A tryptophan on a strand of the transcription elongation factor NusA, from Caldiarchaeum subterraneum, was the landmark of this binding site. NusA was the target, and its partner was a minibinder of 72 residues.

Here is the target: MPALEFPVCVFDLKTGVLCSKCEQKIREGELTPTDLEIMRFFLELEKKFPHISSLKYVRSLAADGYLFVFFERGFSSLPADVQTSLRNELGLRTGLRVKLMDISRDLNTFLQSLVAPARLLAINKVWLPDQTTEVKAVVDDERSVGAPPNVLSAIVQKVLNISVSFEFQRRTRLPPGRFGR

And here is the starting binder: GIDDVTVEKKRSEDYIEVVARFVNRSGPNLVDSYEVFRLKISDRDWIRRFADETRGRPEMQEVVAYFEEVLQ

Structure prediction before any mutation:
């Protein structure tokens, strides 16, 4: 019963011929030709890794040589070796540095997944008189994050429509007291 | 965990600034965090919304009390 779910018809992926509804998703920018290629590759991978049959593909976003692949849920529940194998297989196929993760509409949850295996330490929020918000995410170790801060910020903006900047405890400063450590 | 919360309040003729600083002095990550509210005093619906949204947080009760004071 469980089968890998896609935002397009599986028949369309297998045949390479999109119906009008699936083609409209490409025209409107909901999905891209890159999404189609990745989804077809996941059909191949399902034969090798039956574990992924429980996943629901949402979309992928590419930025500056990085590829972020989002699932609705279940990626984090896969065995660690399967997660690593999927990342490696996609990296080889696309030539990009790949991050696979579950998507979330909750900022805290999304940021934790985005920076994993690094740890999210704090989210500092500033509400301004023009009713805008500045958000700073504090992360423990820049070396544990798989993408540069500007790429991470761009992804958060595209997914959640929130402007977030990233600070790293281990890279940028020692904590010398209340603030500037 | 949060070890202490300090709240600083400033008021000009048209604006308030409330800084809630969360001090963490236990554990391996000695990073303070903050929530800062820079609000126009005339934006009463916004101040009320923030008071309501933060009311369930015990560590923010001084902030809620100040928002309520501003709203009267």
């Amino acid at each position: 019963m469980p089968a890998l779910e896609f935002p397009v018809c599986v028949f369309d992926l297998k045949t390479g011929v999109l119906c009008s509804k699936c083609e409209q998703k490409i025209r409107e920018g909901e999905l891209t030709p890159t999404d189609l290629e990745i989804m077809r590759f996941f059909l191949e991978l399902e034969k090798k890794f039956p574990h992924i049959s429980s996943l629901k593909y949402v979309r992928s976003l590419a930025a500056d040589g990085y590829l972020f692949v989002f699932f609705e849920r279940g990626f984090s529940s896969l065995p660690a070796d399967v997660q690593t194998s999927l990342r490696n297989e996609l990296g080889l196929r696309t030539g990009l540095r790949v991050k696979l993760m579950d998507i979330s509409r909750d900022l805290n949850t999304f940021l934790q997944s985005l920076v994993a295996p690094a740890r999210l330490l704090a989210i500092n929020k500033v509400w301004l008189p023009d009713q805008t918000t500045e958000v700073k995410a504090v992360v423990d170790d820049e070396r544990s994050v798989g993408a540069p801060p500007n790429v991470l910020s761009a992804i958060v903006q595209k997914v959640l429509n929130i402007s977030v900047s990233f600070e790293f405890q281990r890279r940028t400063r020692l904590p010398p007291g209340r603030f500037g450590r | 965990g949060i070890d202490d919360v300090t709240v600083e309040k400033k008021r000009s003729e048209d604006y308030i600034e409330v800084v809630a600083r969360f001090v963490n002095r236990s554990g391996p990550n000695l990073v303070d965090s903050y929530e800062v509210f820079r609000l126009k005093i005339s934006d009463r619906d916004w101040i009320r919304r923030f008071a309501d949204e933060t009311r369930g947080r015990p560590e923010m009760q001084e902030v809620v009390a100040y928002f309520e004071e501003v709203l009267q």

Every structure was computed, and every effect on binding was a judgment drawn from a predicted interface, with nothing measured. As we go, residues numbered above 100 are the target's, and the rest are the binder's.

At the start, the binder's third strand lay along the target's strand, with backbone hydrogen bonds joining Tyr34, Val36 and Arg38 to the stretch from Lys125 to Trp127. Glu35, Phe37 and Phe50 gathered around Trp127, our landmark, while Trp46 reached Gln131.

The first step paired valine 31 to aspartate with tryptophan 46 to glutamine, and the variant was predicted to be a worse binder than the start. Val31, on the third strand, had grazed Leu121, and Trp46, on the first helix, had rested against Gln131 and hydrogen-bonded to it. Afterward the binder could not be placed reliably. Two hydrophobic side chains had become polar together, so neither could be blamed alone. The starting design stayed.

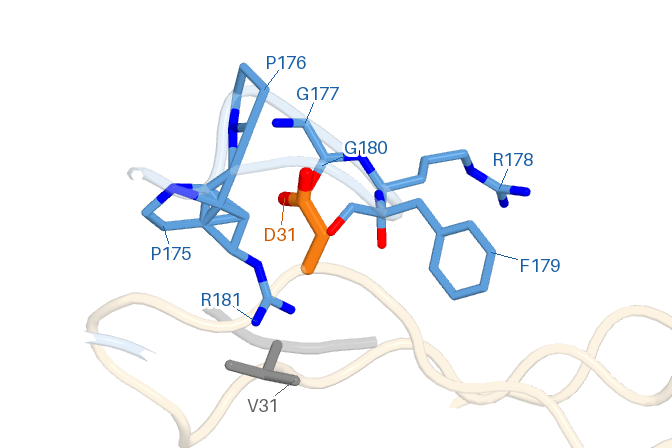
Valine 31 to aspartate, laid onto the earlier pose, with the old side chain gray, the new one orange, and target residues Pro175 through Arg181 blue. Only one of the repeated predictions is pictured each time, with dashes for its possible hydrogen bonds; the text counts only contacts that most of the models share.

The next substitution, leucine 30 to proline, was likely a large improvement. Leu30, in the loop before the third strand, had made no consistent contact, and the proline only brushed Leu120. But the whole binder shifted: Pro28 settled against Gln112, Val31 met Gln112 and Leu120, and Tyr34 lost a backbone hydrogen bond to Asn124. Proline restricts the backbone, so it may have shaped the loop to present its neighbors better. This became the best design so far.

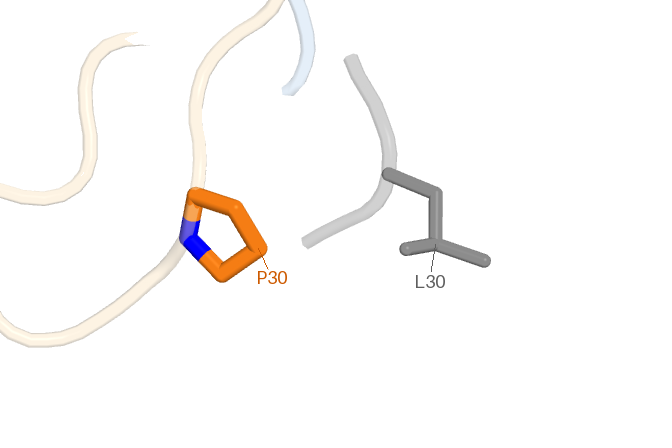
Leucine 30 to proline, with the old binder laid onto the new pose and no target residue near enough to draw.

With glycine 27 to tyrosine in place, the binder appeared in the prediction to underperform the best design so far. The loop glycine had skimmed Gln112. Tyrosine hydrogen-bonded to Asn108 and lay against it, Leu120, Leu121 and Ala122, and Tyr34 regained its bond to Asn124. However, Pro28 left Gln112 for Arg119, and Val31 traded Gln112 and Leu120 for Leu121. The ring's new contacts apparently did not repay the rearrangement, and glycine stayed.

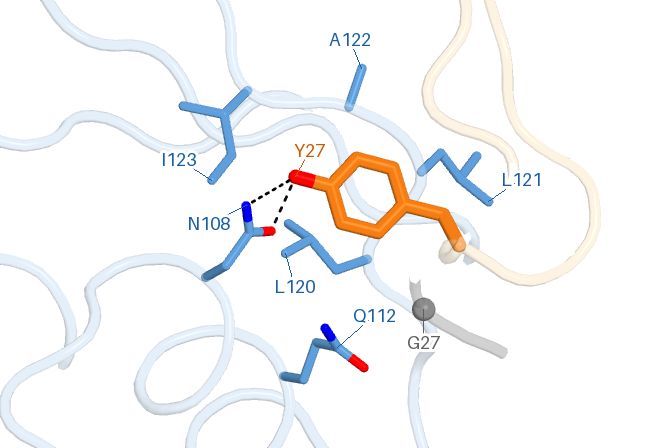
Glycine 27 to tyrosine, with the old binder laid onto the new pose, beside target Asn108, Gln112 and Leu120 through Ile123.

With asparagine 29 to valine and alanine 65 to aspartate, the binder likely ranked far below the best design so far. Asn29 had leaned on Arg119 from the loop; valine instead made a backbone hydrogen bond to Gln112, and Asp32 lost its contact with Ala122. Position 65, on the second helix, had no lasting target contact either way, though a new charge there could have affected the fold. Neither substitution was kept.

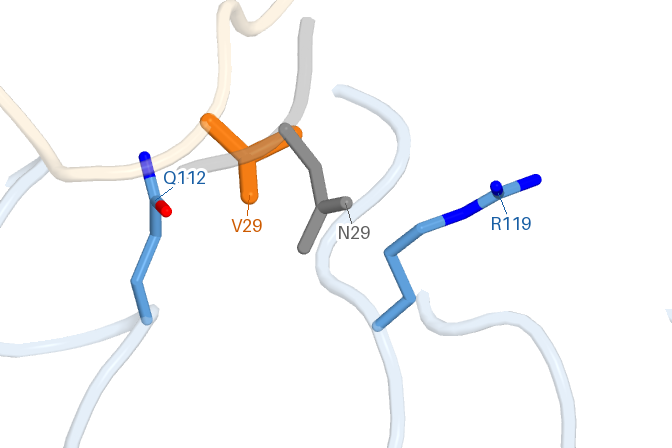
Asparagine 29 to valine, with target Gln112 and Arg119.

A variant combining valine 31 to alanine and phenylalanine 50 to isoleucine was compared with the best design so far, and its predicted binding was judged far worse. Val31 had nestled among Asn108, Gln112, Leu120, Ala122 and Ile123, whereas alanine hardly reached Leu121. Pro28 also came away from Gln112, and Asp32 from Ala122. On the first helix, isoleucine still met Trp127 as phenylalanine had. That suggested the shrunken side chain at 31 was the trouble, although the pair could not prove it. Both were dropped.

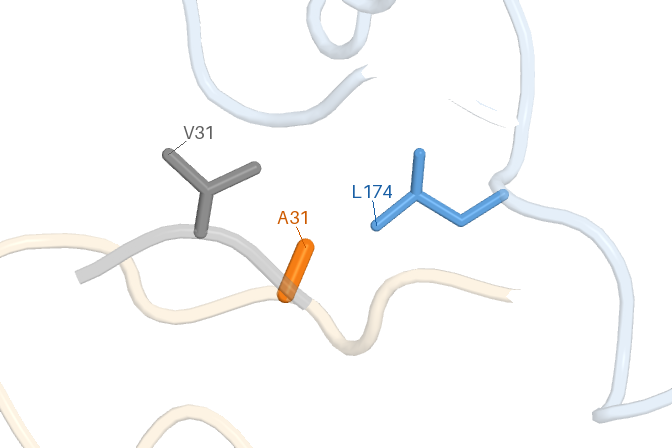
Valine 31 to alanine, with the old binder laid onto the new pose and target Leu174 drawn.

The proline 28 to aspartate variant was predicted to bind NusA less well than the best design so far. Proline had sat against Gln112, and aspartate offered that residue a backbone hydrogen bond instead. The ring's snug fit, or its stiffening of the loop, was perhaps worth more, and proline remained.

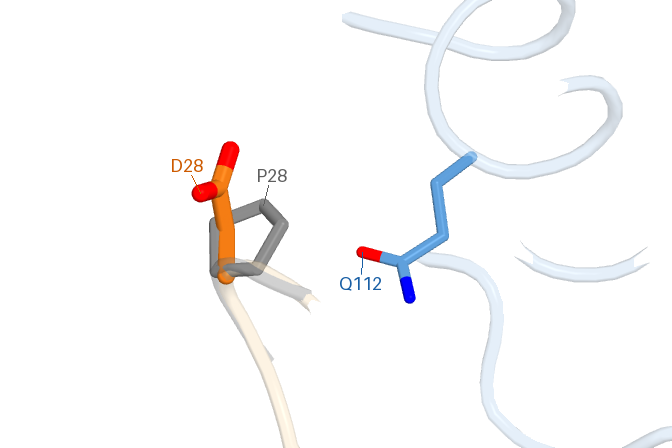
Proline 28 to aspartate, beside target Gln112.

Asparagine 29 to glycine was likely a setback. The contact with Arg119 gave way to a faint touch on Gln112, and Asp32 slipped off Ala122. Removing the side chain may have loosened the loop as well as costing a contact, at least in this sequence. The substitution was set aside.

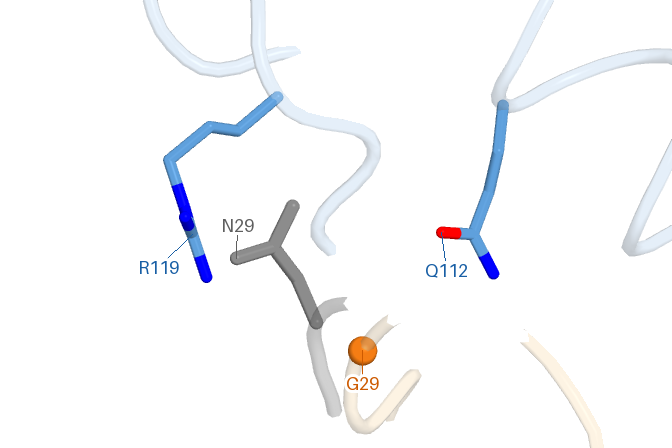
Asparagine 29 to glycine, with target Gln112 and Arg119.

With asparagine 29 to glycine and aspartate 32 to glutamate together, the modelled binder appeared to match the best design so far. Gly29 only grazed Gln112 and Arg119, and Pro28 lost its hold on Gln112. On the third strand, glutamate kept aspartate's backbone bonds to Leu121 and Ile123 but not its contact with Ala122. Since glycine alone had fared worse, the longer acid seemed to compensate, though the contacts did not show how. The pair was not carried forward.

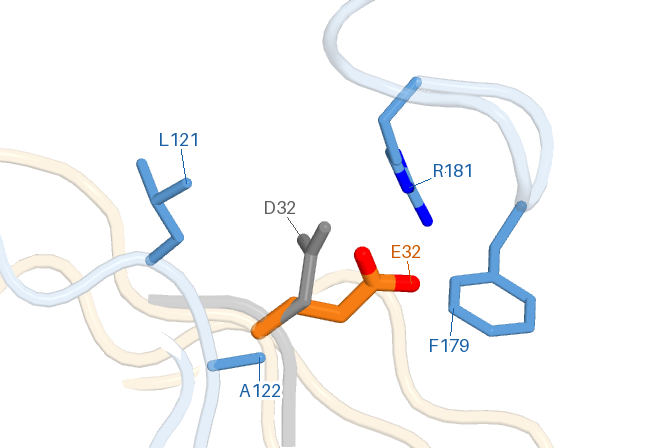
Aspartate 32 to glutamate, with target Leu121, Ala122, Phe179 and Arg181.

With asparagine 29 to valine and glutamate 35 to aspartate, the binder likely fell far below the best design so far. Valine again exchanged the Arg119 contact for a backbone bond to Gln112, while the shorter acid on the third strand still lay against Lys125 and Trp127. Both pairs containing Val29 had dropped steeply, which cast suspicion on that branched side chain without isolating it. Neither change stayed.

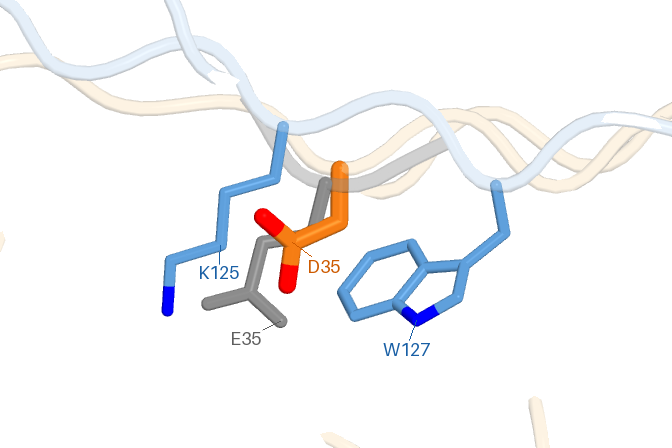
Glutamate 35 to aspartate, with target Lys125 and Trp127.

Aspartate 32 to tryptophan was weighed against the best design so far, and its computed binding was judged about equivalent. The backbone bonds to Leu121 and Ile123 survived, as did the contact with Ala122. A small acid and a large aromatic served about equally, suggesting that this position worked mainly through its backbone. Aspartate was retained.

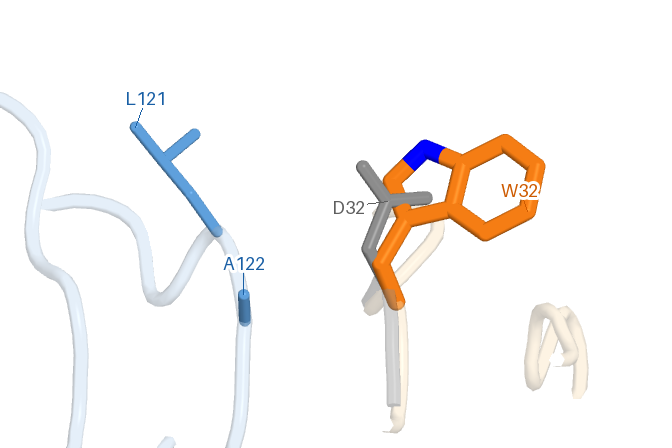
Aspartate 32 to tryptophan, with target Leu121 and Ala122.

The phenylalanine 50 to valine variant was predicted to be about as good a binder as the best design so far. Valine still reached Trp127, Leu39 joined it there, and Glu35 switched from lying against that ring to hydrogen-bonding with it. Ser33 gained a hydrogen bond to the Ile123 backbone, while Asp32 lost Ala122. An aromatic at 50 thus looked dispensable, perhaps because its neighbors adjusted. Phenylalanine stayed after this step.

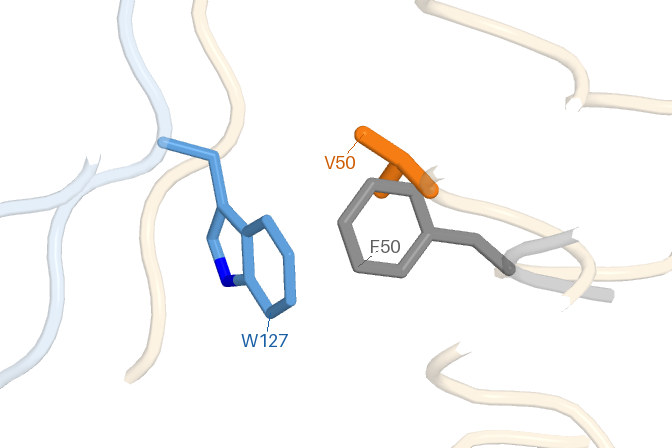
Phenylalanine 50 to valine, beside target Trp127.

Glycine 27 to serine, together with tyrosine 34 to phenylalanine, was likely a large setback. Serine lost glycine's light touch on Gln112, and Pro28 also parted from that residue. Phenylalanine preserved tyrosine's backbone bonds to Ile123 and Lys125 and its contact with Asn124, and Arg38 picked up Val126. The visible losses lay in the loop, which may have needed glycine's freedom, but the missing hydroxyl at 34 could not be excluded. Both were discarded.

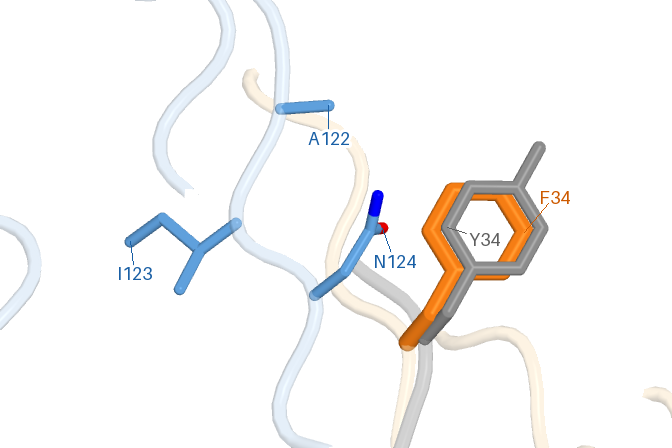
Tyrosine 34 to phenylalanine, with target Ala122, Ile123 and Asn124.

With serine 33 to asparagine in place, the binder was predicted to outbind the best design so far. Both side chains, on the third strand, made only glancing contact with Ile123, so the contacts left the gain unexplained. Asn33 joined Pro30 in the new best design so far.

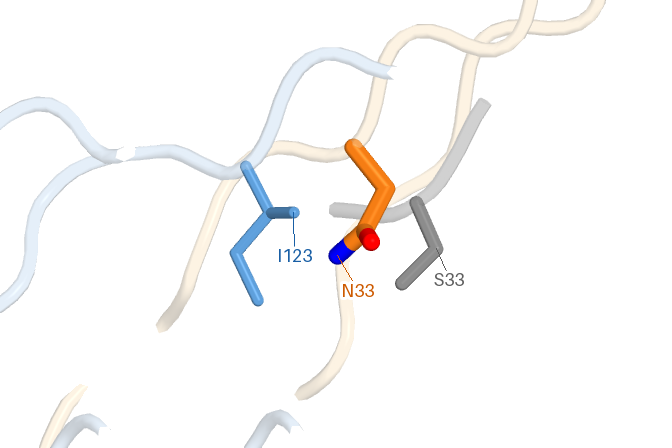
Serine 33 to asparagine, beside target Ile123.

With asparagine 24 to threonine, the binder likely ranked below that updated design. Asn24, on the second strand, had scarcely reached Asn108; threonine pressed against it, and Val31 gained contact there too. Closer contact gave no obvious reason for a decline, and asparagine was kept.

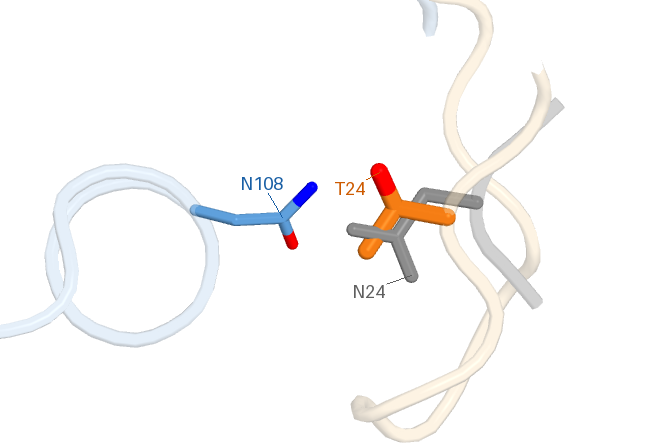
Asparagine 24 to threonine, beside target Asn108.

A variant with tyrosine 34 to glutamine and phenylalanine 50 to alanine was set against the best design so far, and its predicted binding was judged better. Glutamine gave up the contact with Asn124 but kept the backbone bonds to Ile123 and Lys125, and alanine still touched Trp127. Leu39 came against that tryptophan, Glu35 hydrogen-bonded to it, and Asp43 bonded to Gln131. The changes at Leu39 and Glu35 echoed those seen with Val50, so a smaller residue may have made room. Yet valine had only tied, and neither substitution could take the credit alone. Both were carried forward.

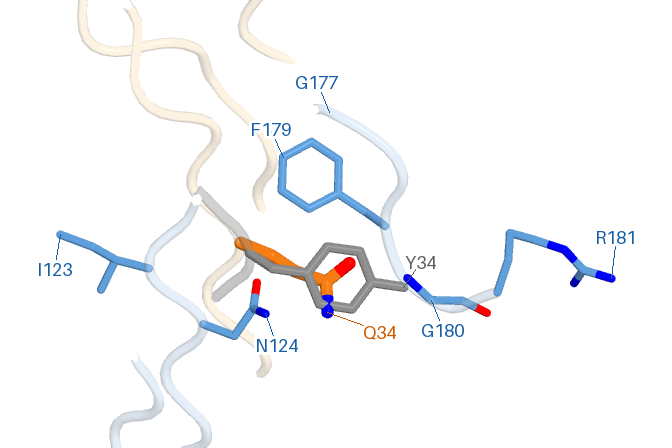
Tyrosine 34 to glutamine, with target Ile123, Asn124, Gly177 and Phe179 through Arg181.

The glutamate 53 to glycine variant was expected to bind about as well as the best design so far. Glu53, on the first helix, had rested against Trp127, and glycine hardly reached it. That contact apparently contributed little, and glutamate stayed.

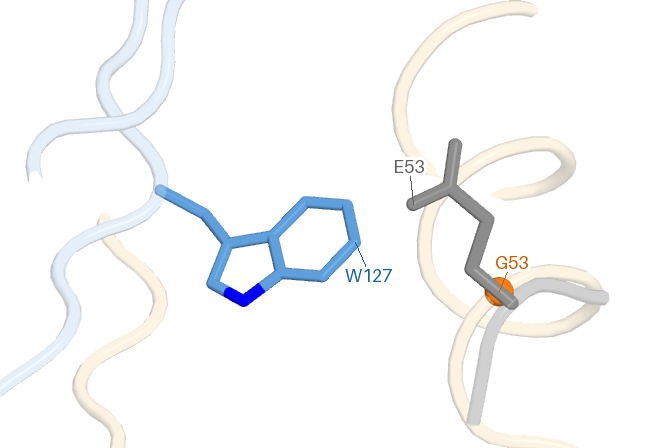
Glutamate 53 to glycine, beside target Trp127.

The best design overall therefore carried leucine 30 to proline, serine 33 to asparagine, tyrosine 34 to glutamine and phenylalanine 50 to alanine. It was predicted to bind far better than the start, with a confidently modelled interface.

Here is its sequence: GIDDVTVEKKRSEDYIEVVARFVNRSGPNPVDNQEVFRLKISDRDWIRRAADETRGRPEMQEVVAYFEEVLQ

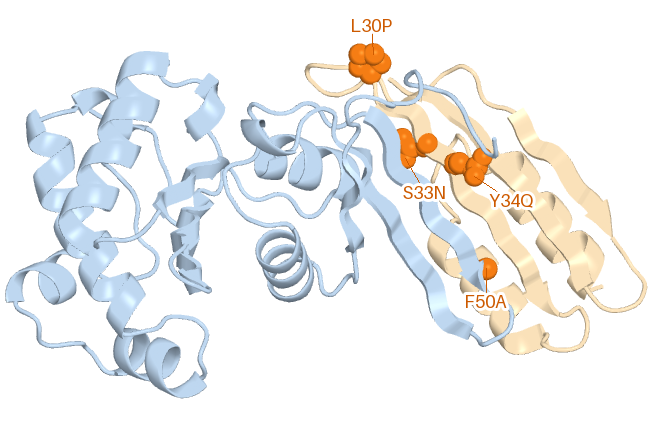
The whole final complex, with the target pale blue, the binder pale orange, and side chains that differ from the start as orange spheres.

So what did this target want? The predictions favored a binder strand paired with the target from Leu121 to Trp127, through the backbones of positions 32, 34, 36 and 38, with considerable side-chain freedom at 32. Around Trp127 they favored hydrophobic company from Phe37, Leu39 and Trp46, and a hydrogen-bond partner in Glu35, while Asp43, Trp46 and Arg49 bonded to Gln131. Those roles came from the modelled structure and were not tested singly. Asparagine was preferred to serine at 33, and glutamine at 34 with alanine at 50 to the original aromatics.

At the strand's other end, the predictions favored a loop of Gly27, Pro28, Asn29 and Pro30, leading into a hydrophobic Val31 seated against Gln112, Leu120, Ala122 and Ile123. They argued against tyrosine at 27, aspartate at 28, glycine alone at 29 and threonine at 24, and, from paired substitutions only, against serine at 27, valine at 29, a smaller or charged residue at 31, and giving up Trp46. Added contacts did not reliably help, and the largest predicted gain came from a residue that scarcely met the target.